Mutating a minibinder against an Mrr-like N-terminal domain

The starting design is a helical minibinder of 63 residues, set against a restriction system protein with an Mrr-like N-terminal domain. All structures and binding effects here are computed predictions, not experimental findings.

Target: MRKDHEKRRKNTNAIFSKTILDLLKERGPLSTEQIHPLIQAIHPDICDDSIDRVIDGQHFGKKWKHLVRGAQQSLKRRGLIFLKNNKWHLVGNN

Starting design: MDPAIERKYEEAVRVAKDPDSGDSAEFERLRREFERLVRGVDGPRVERWRRIVRKAYEDFKDD

Structure prediction before any mutation:
Amino acid sequence: MRKDHEKRRKNTNAIFSKTILDLLKERGPLSTEQIHPLIQAIHPDICDDSIDRVIDGQHFGKKWKHLVRGAQQSLKRRGLIFLKNNKWHLVGNN
Amino acid sequence: MDPAIERKYEEAVRVAKDPDSGDSAEFERLRREFERLVRGVDGPRVERWRRIVRKAYEDFKDD
């Protein structure tokens, strides 16, 4: 529960949220599986495959993917994106 | 203990471990169902499961 970790998580959420919106604007609808390699190519320094989310000794997969999921949910709650047929769409596009 | 609790815990963890599935609304629904089932239930196993589910959710929260 370090202050540095909380600040980094909030900054990463903002970065991923902006990037997701930019990707959907530039490329149209994308699935989460399509977003992952694109966002990692844009942000290789924060999309670090060597860091897993570990809870009580269990590995929950790549931590940066969990942070991407959080940003997607935040954007959805704000009404900016929605999921249709396994692809994310910008609200107000079509 | 109620076997529905263990089943719901396992469903929530399976979804939390797979962030490639897209929308985490399913995890949020499973977490809420799990919390309902464990309300008022004591025990070190249930306490550990609650902690795991809560920690899994913390990375999704909008701050």
């Amino acid at each position: 529960m370090r202050k540095d970790h909380e600040k980094r998580r909030k900054n990463t959420n903002a970065i991923f949220s902006k990037t997701i919106l930019d990707l959907l604007k530039e490329r149209g609808p994308l699935s989460t599986e399509q977003i992952h390699p694109l966002i990692q190519a844009i942000h290789p320094d924060i999309c670090d495959d060597s860091i897993d989310r570990v809870i009580d000794g269990q590995h929950f997969g790549k931590k940066w993917k969990h942070l991407v999921r959080g940003a997607q949910q935040s954007l959805k709650r704000r009404g900016l994106i929605f999921l249709k047929n396994n692809k994310w769409h910008l609200v107000g596009n079509n | 203990m109620d076997p529905a609790i263990e089943r719901k815990y396992e469903e929530a963890v399976r979804v939390a471990k797979d962030p490639d599935s897209g929308d985490s609304a399913e995890f949020e629904r499973l977490r809420r169902e799990f919390e309902r089932l464990v309300r008022g239930v004591d025990g070190p196993r249930v306490e550990r499961w609650r902690r795991i589910v809560r920690k899994a959710y913390e990375d999704f929260k909008d701050d």

On the binder's first helix, Val13, Ala16 and Lys17 gather around target Phe60. The following loop reaches target Lys65, Arg69, Gln73 and Lys76. The third helix lies against target Ile55 and Asp56, and the acidic tail pairs with target Arg53 and Arg9. Each candidate mutates the baseline, meaning the best binder so far, and is compared with it.

Ser24Arg, Asp59His and Asp63Gln together are likely to be very detrimental to binding. The candidate cannot be placed reliably, though removing the acids that pair with target Arg53 and Arg9 is a plausible cause.

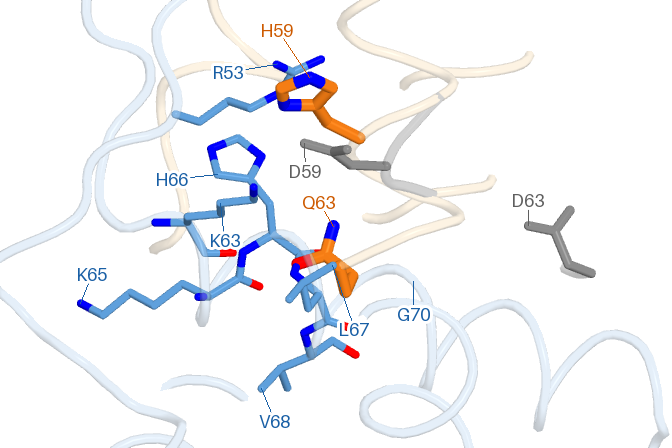
Asp63Gln and Asp59His overlaid on the baseline pose (old side chains gray, new orange), with target residues including Arg53 and His66 in blue. In every panel, a dashed line is a polar contact in that particular model; only those that persist from model to model count as bonds in the text.

The predicted effect of Val13Met, Ser24Glu and Ile52Tyr is a large drop in binding. The new arrangement is uncertain, but bulkier side chains may crowd target Phe60 and Ile55, where valine and isoleucine fit.

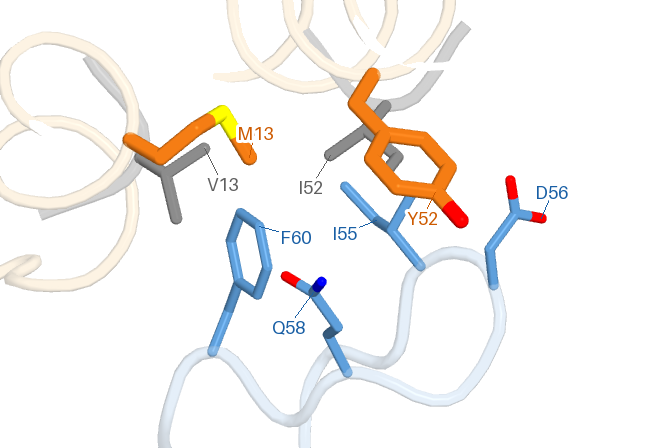
Ile52Tyr and Val13Met with target Ile55, Asp56 and Phe60.

With Ala16Ile, Ser24Glu and Ala25Lys, computed binding is worse. Binder Ile16 stays on target Phe60, and Glu24 trades target Gln73 for a salt bridge to target Arg77. Polar bonds lost by binder Lys17 and Asp20 may outweigh that gain.

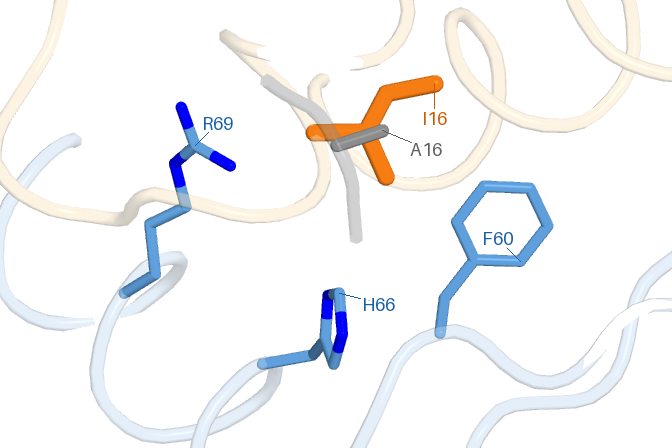
Ala16Ile with target Phe60, His66 and Arg69.

After Asp23Ser, Ala25Glu and Phe60Gln, binding is expected to decrease. The salt bridge to target Lys76 passes from binder position 23 to 25. Binder Gln60 still meets target Arg69, but perhaps covers its flat charged group less well than an aromatic ring.

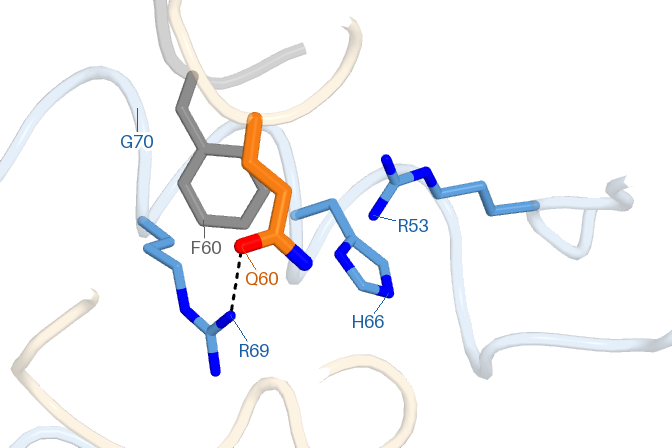
Phe60Gln with target His66, Arg69 and Gly70.

Ser21Lys alone is likely neutral for binding and is not kept. Both serine and lysine only graze target Arg69, so the added charge appears to count for little here.

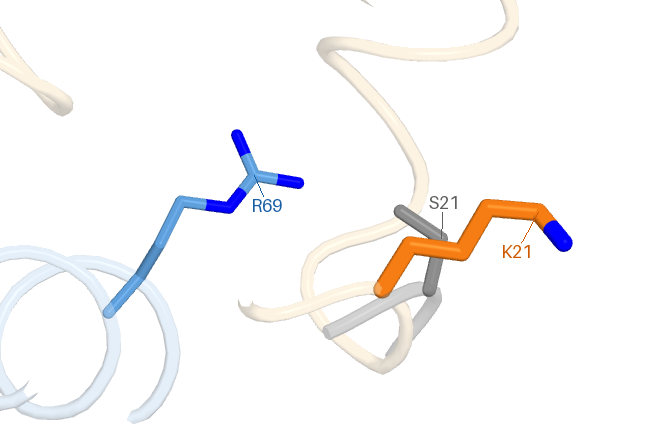
Ser21Lys with target Arg69.

The modelled effect of Asp20Lys, Ser24Pro and Asp59Asn is reduced binding. Binder Lys20 pairs with target Glu33 in place of bonds to target His36 and Lys65. Proline gives up the hydrogen bond to target Gln73, and neutral asparagine the salt bridge to target Arg53, probably a poor exchange overall.

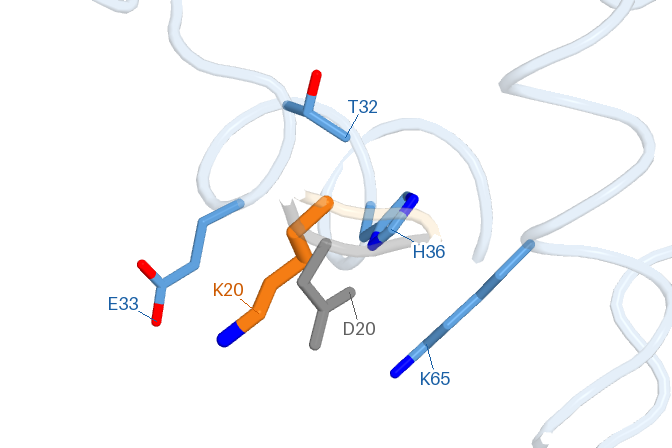
Asp20Lys with target Glu33, His36 and Lys65.

The candidate carrying Asp2Ser, Ser21Glu and Lys61Arg is predicted to bind about as well as the baseline, which stays. Binder Ser2 and Glu21 make no lasting contact, and Arg61 merely brushes target Arg77, as the lysine does.

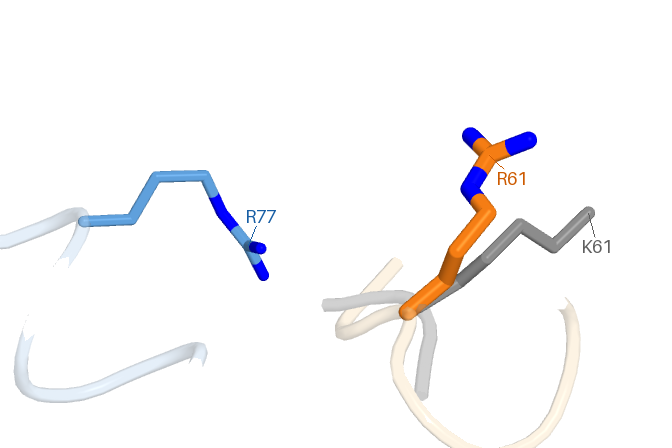
Lys61Arg with target Arg77.

With Tyr9Gln, Arg48His and Phe60Leu, binding is expected to fall. Binder Gln9 loses a faint contact with target Gln58, while Leu60 still rests on target Arg69. Histidine, shorter than arginine and mostly neutral, turns the salt bridge with target Asp56 into a hydrogen bond, which may contribute.

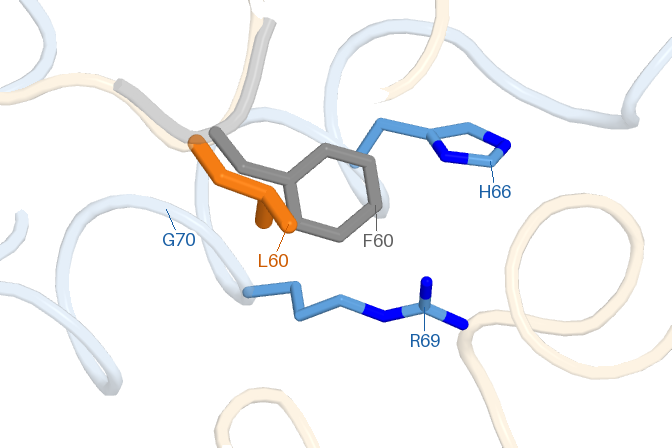
Phe60Leu with target His66, Arg69 and Gly70.

Ala16Met, Pro19Glu and Gly22Glu are likely neutral as a set and are not adopted. Binder Met16 stays on target Phe60, and Glu22 settles against target Thr32, Leu83 and Trp88. Binder Glu19 pairs with target Lys65, but Asp20 loses that same partner, so gains and losses may cancel.

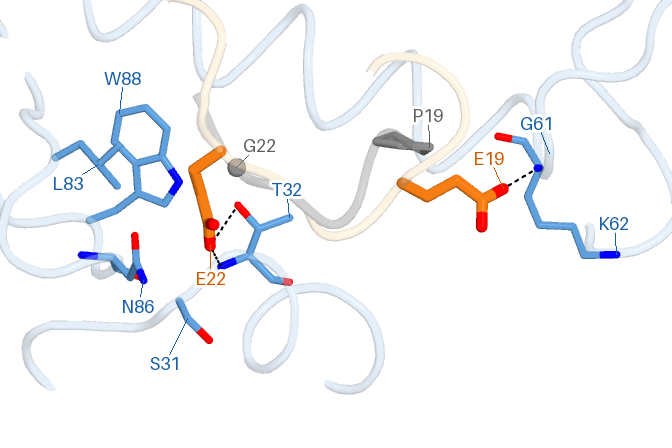
Pro19Glu and Gly22Glu with target Thr32, Lys62, Leu83 and Trp88.

The computed effect of Lys17Arg, Arg48His and Asp59Tyr is weaker binding. Binder Tyr59 adds packing against target Leu67, but apparently too little to replace the hydrogen bond to target Gln58 and the salt bridges to target Asp56 and Arg53.

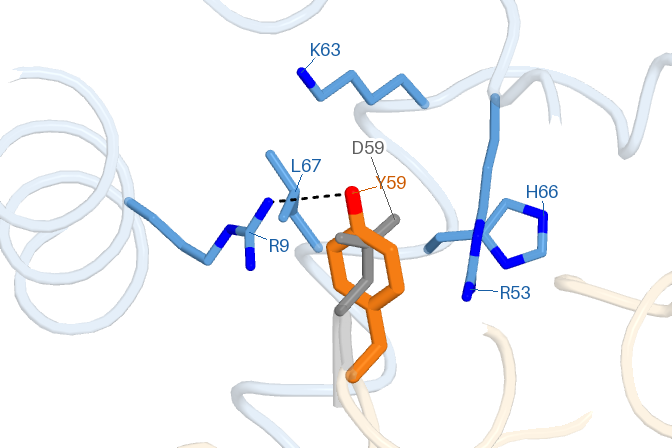
Asp59Tyr with target Arg53, His66 and Leu67.

For Lys17Phe, Ile52His and Lys55Met, predicted binding is far worse. No dependable placement emerges to explain it. The original residues contact target Ile55, Gln58 and Phe60, so that stretch may be disturbed from both helices at once.

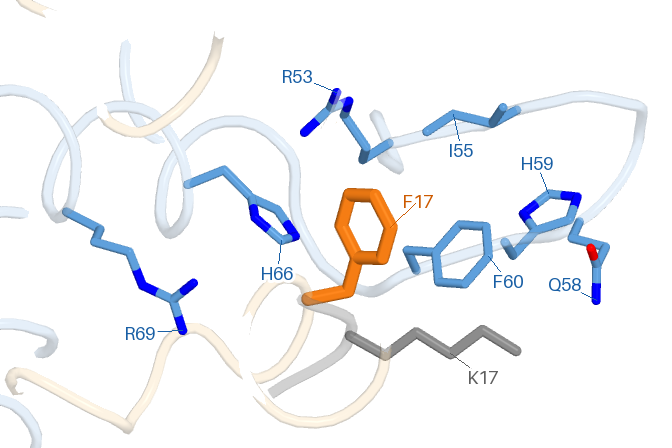
Lys17Phe with target Ile55, Gln58 and Phe60.

Once Pro19Ala, Asp20Lys and Asp59His are made, binding is expected to decline. The smaller binder Ala19 loses target His66, which His59 now reaches. The salt bridges to target Lys65 and Arg53 disappear, suggesting that this basic surface prefers the acids.

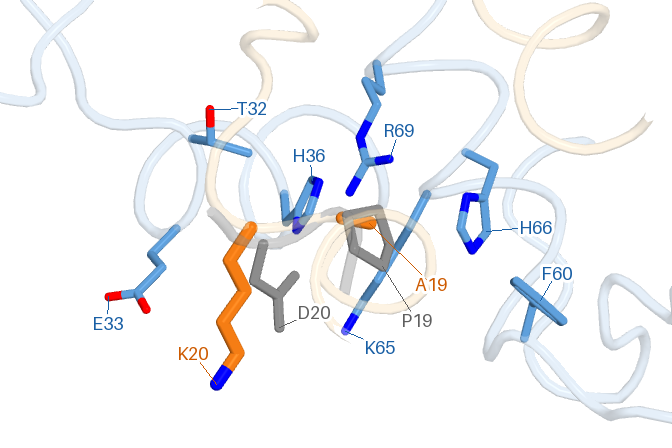
Pro19Ala and Asp20Lys with target Thr32, Glu33, Lys65 and His66.

Asp18Lys, Asp20Glu and Lys61Gly are likely beneficial, and this candidate becomes the baseline. The longer binder Glu20 keeps the salt bridge to target Lys65 and lies against target His36. Binder position 18 holds target Arg69 through its backbone, a bond that survives the charge reversal. Gly61 removes a positive charge near target Arg77, possibly easing repulsion, but no mutation can be credited alone.

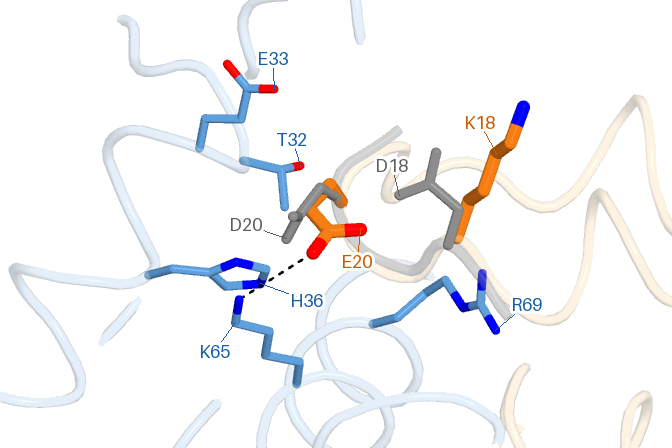
Asp20Glu and Asp18Lys with target Glu33, His36, Lys65 and Arg69.

The predicted effect of Lys17Arg, Phe27Leu and Asp59Val is sharply reduced binding. Binder Arg17 retains target Gln58 and Phe60, and Leu27 gains target Arg69. Val59 shifts to target Gln73, abandoning the aspartate's polar bonds to target Arg53 and His66, a plausible source of the loss.

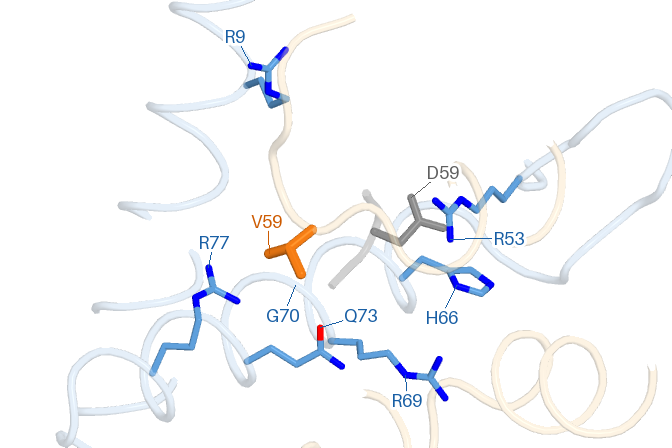
Asp59Val with target Arg53, His66 and Gln73.

With Ser21Lys, Val38Ala and Arg45Glu, computed binding is roughly equivalent, and the baseline stands. Binder positions 38 and 45 lie off the interface, and Lys21 only skims target Glu33 and Arg69. Binder Glu20 loses its salt bridge to target Lys65 at no evident cost.

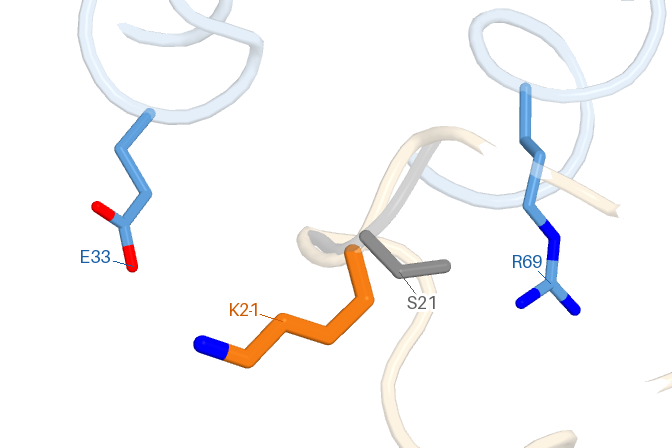
Ser21Lys with target Glu33 and Arg69.

After Pro19Leu alone, binding is expected to decrease. Proline nestles against target Lys65 and His66, whereas leucine hardly reaches the surface. Binder Ala16 and Lys18 also lose their backbone bonds to target Arg69, suggesting that leucine shifts the loop.

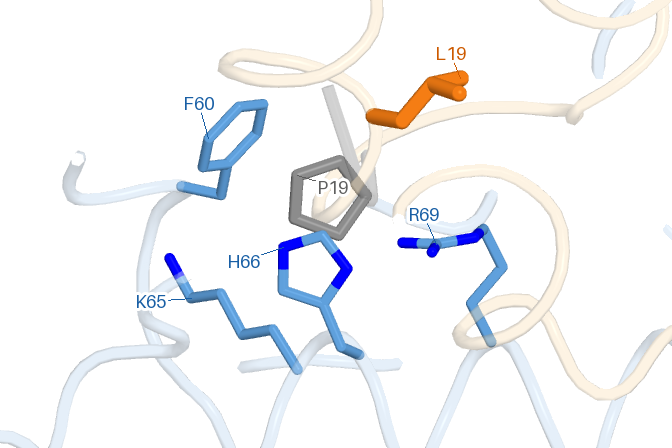
Pro19Leu with target Lys65, His66 and Arg69.

Asp23Val, Trp49Arg and Lys55Glu are likely to benefit binding, and all pass into the baseline. Binder Val23 gives up a salt bridge with target Lys76 to pack against target Gln72, Gln73 and Trp88. Nearby, binder Phe27 meets target Arg69, while Ser24 lets go of target Gln73. Binder Glu55 keeps its backbone bond to target Arg53 and may suit that residue's charge, and Arg49 makes no lasting contact. The repacked loop could explain the gain, though its share is not isolated.

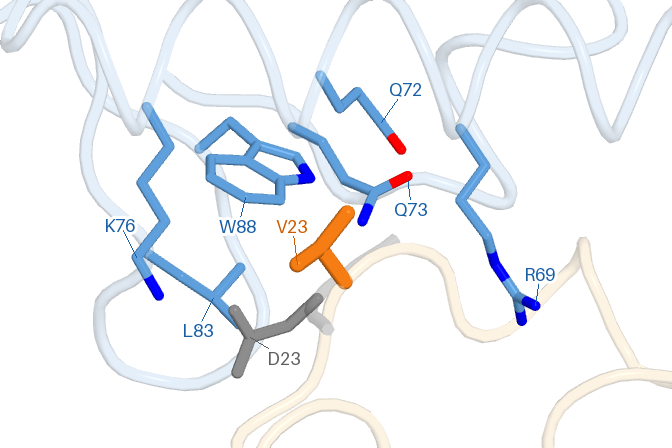
Asp23Val with target Gln72, Gln73, Lys76 and Trp88.

On this baseline, the modelled effect of Ser21Lys is improved binding, and it is carried forward. Lysine replaces a hydrogen bond to target Arg69 with glancing contacts at target Thr32 and Glu33, while binder Glu20 loses target Lys65. These contacts do not explain the gain.

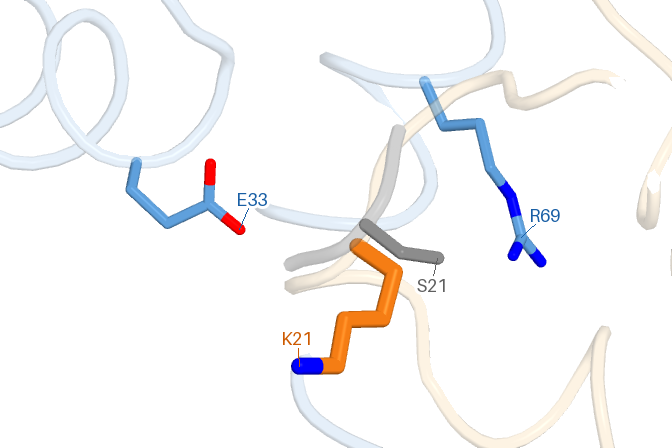
Ser21Lys with target Glu33 and Arg69.

The Lys17Gln candidate is predicted to bind far worse. Glutamine still lies on target Phe60 but neither hydrogen-bonds to nor packs against target Gln58. Binder Phe27 and Tyr57 also lose target Gln73, so the lysine may help seat the wider interface.

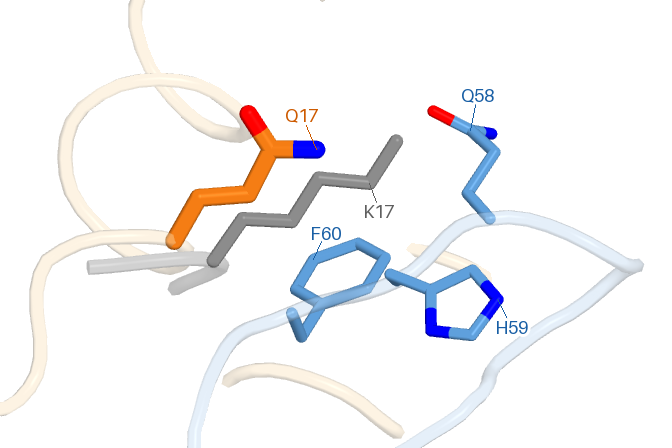
Lys17Gln with target Gln58, His59 and Phe60.

The best design overall carries Asp18Lys, Asp20Glu, Ser21Lys, Asp23Val, Trp49Arg, Lys55Glu and Lys61Gly. It is predicted to bind far better than the start, with a confidently modelled interface.

Final design: MDPAIERKYEEAVRVAKKPEKGVSAEFERLRREFERLVRGVDGPRVERRRRIVREAYEDFGDD

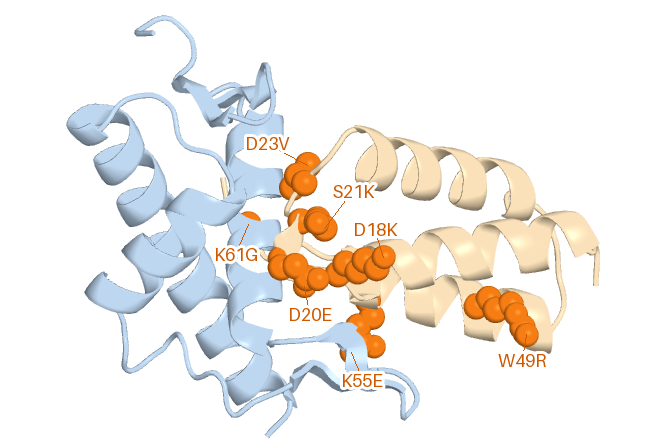
The final complex, with the target pale blue, the binder pale orange and the mutated side chains as orange spheres.

The predictions favor a binder that surrounds target Phe60 with Val13, Ala16 and Lys17, the lysine also reaching target Gln58. Single mutations support keeping Lys17 over glutamine and Pro19 over leucine. In the loop, the favored combination has an acid at position 20, a compact nonpolar valine at 23 against target Trp88, and lysine at 21, which helps only once the other retained mutations are present.

Evidence for the third helix and tail comes from combined mutations and is less certain. It favors binder Arg48 opposite target Asp56, Ile52 against target Ile55, an aromatic ring at binder position 60, and aspartate at 59, whose partner in the final design is target Arg77. The predictions argue against removing that acid, putting lysine at binder position 20, or placing a bulky ring at 52.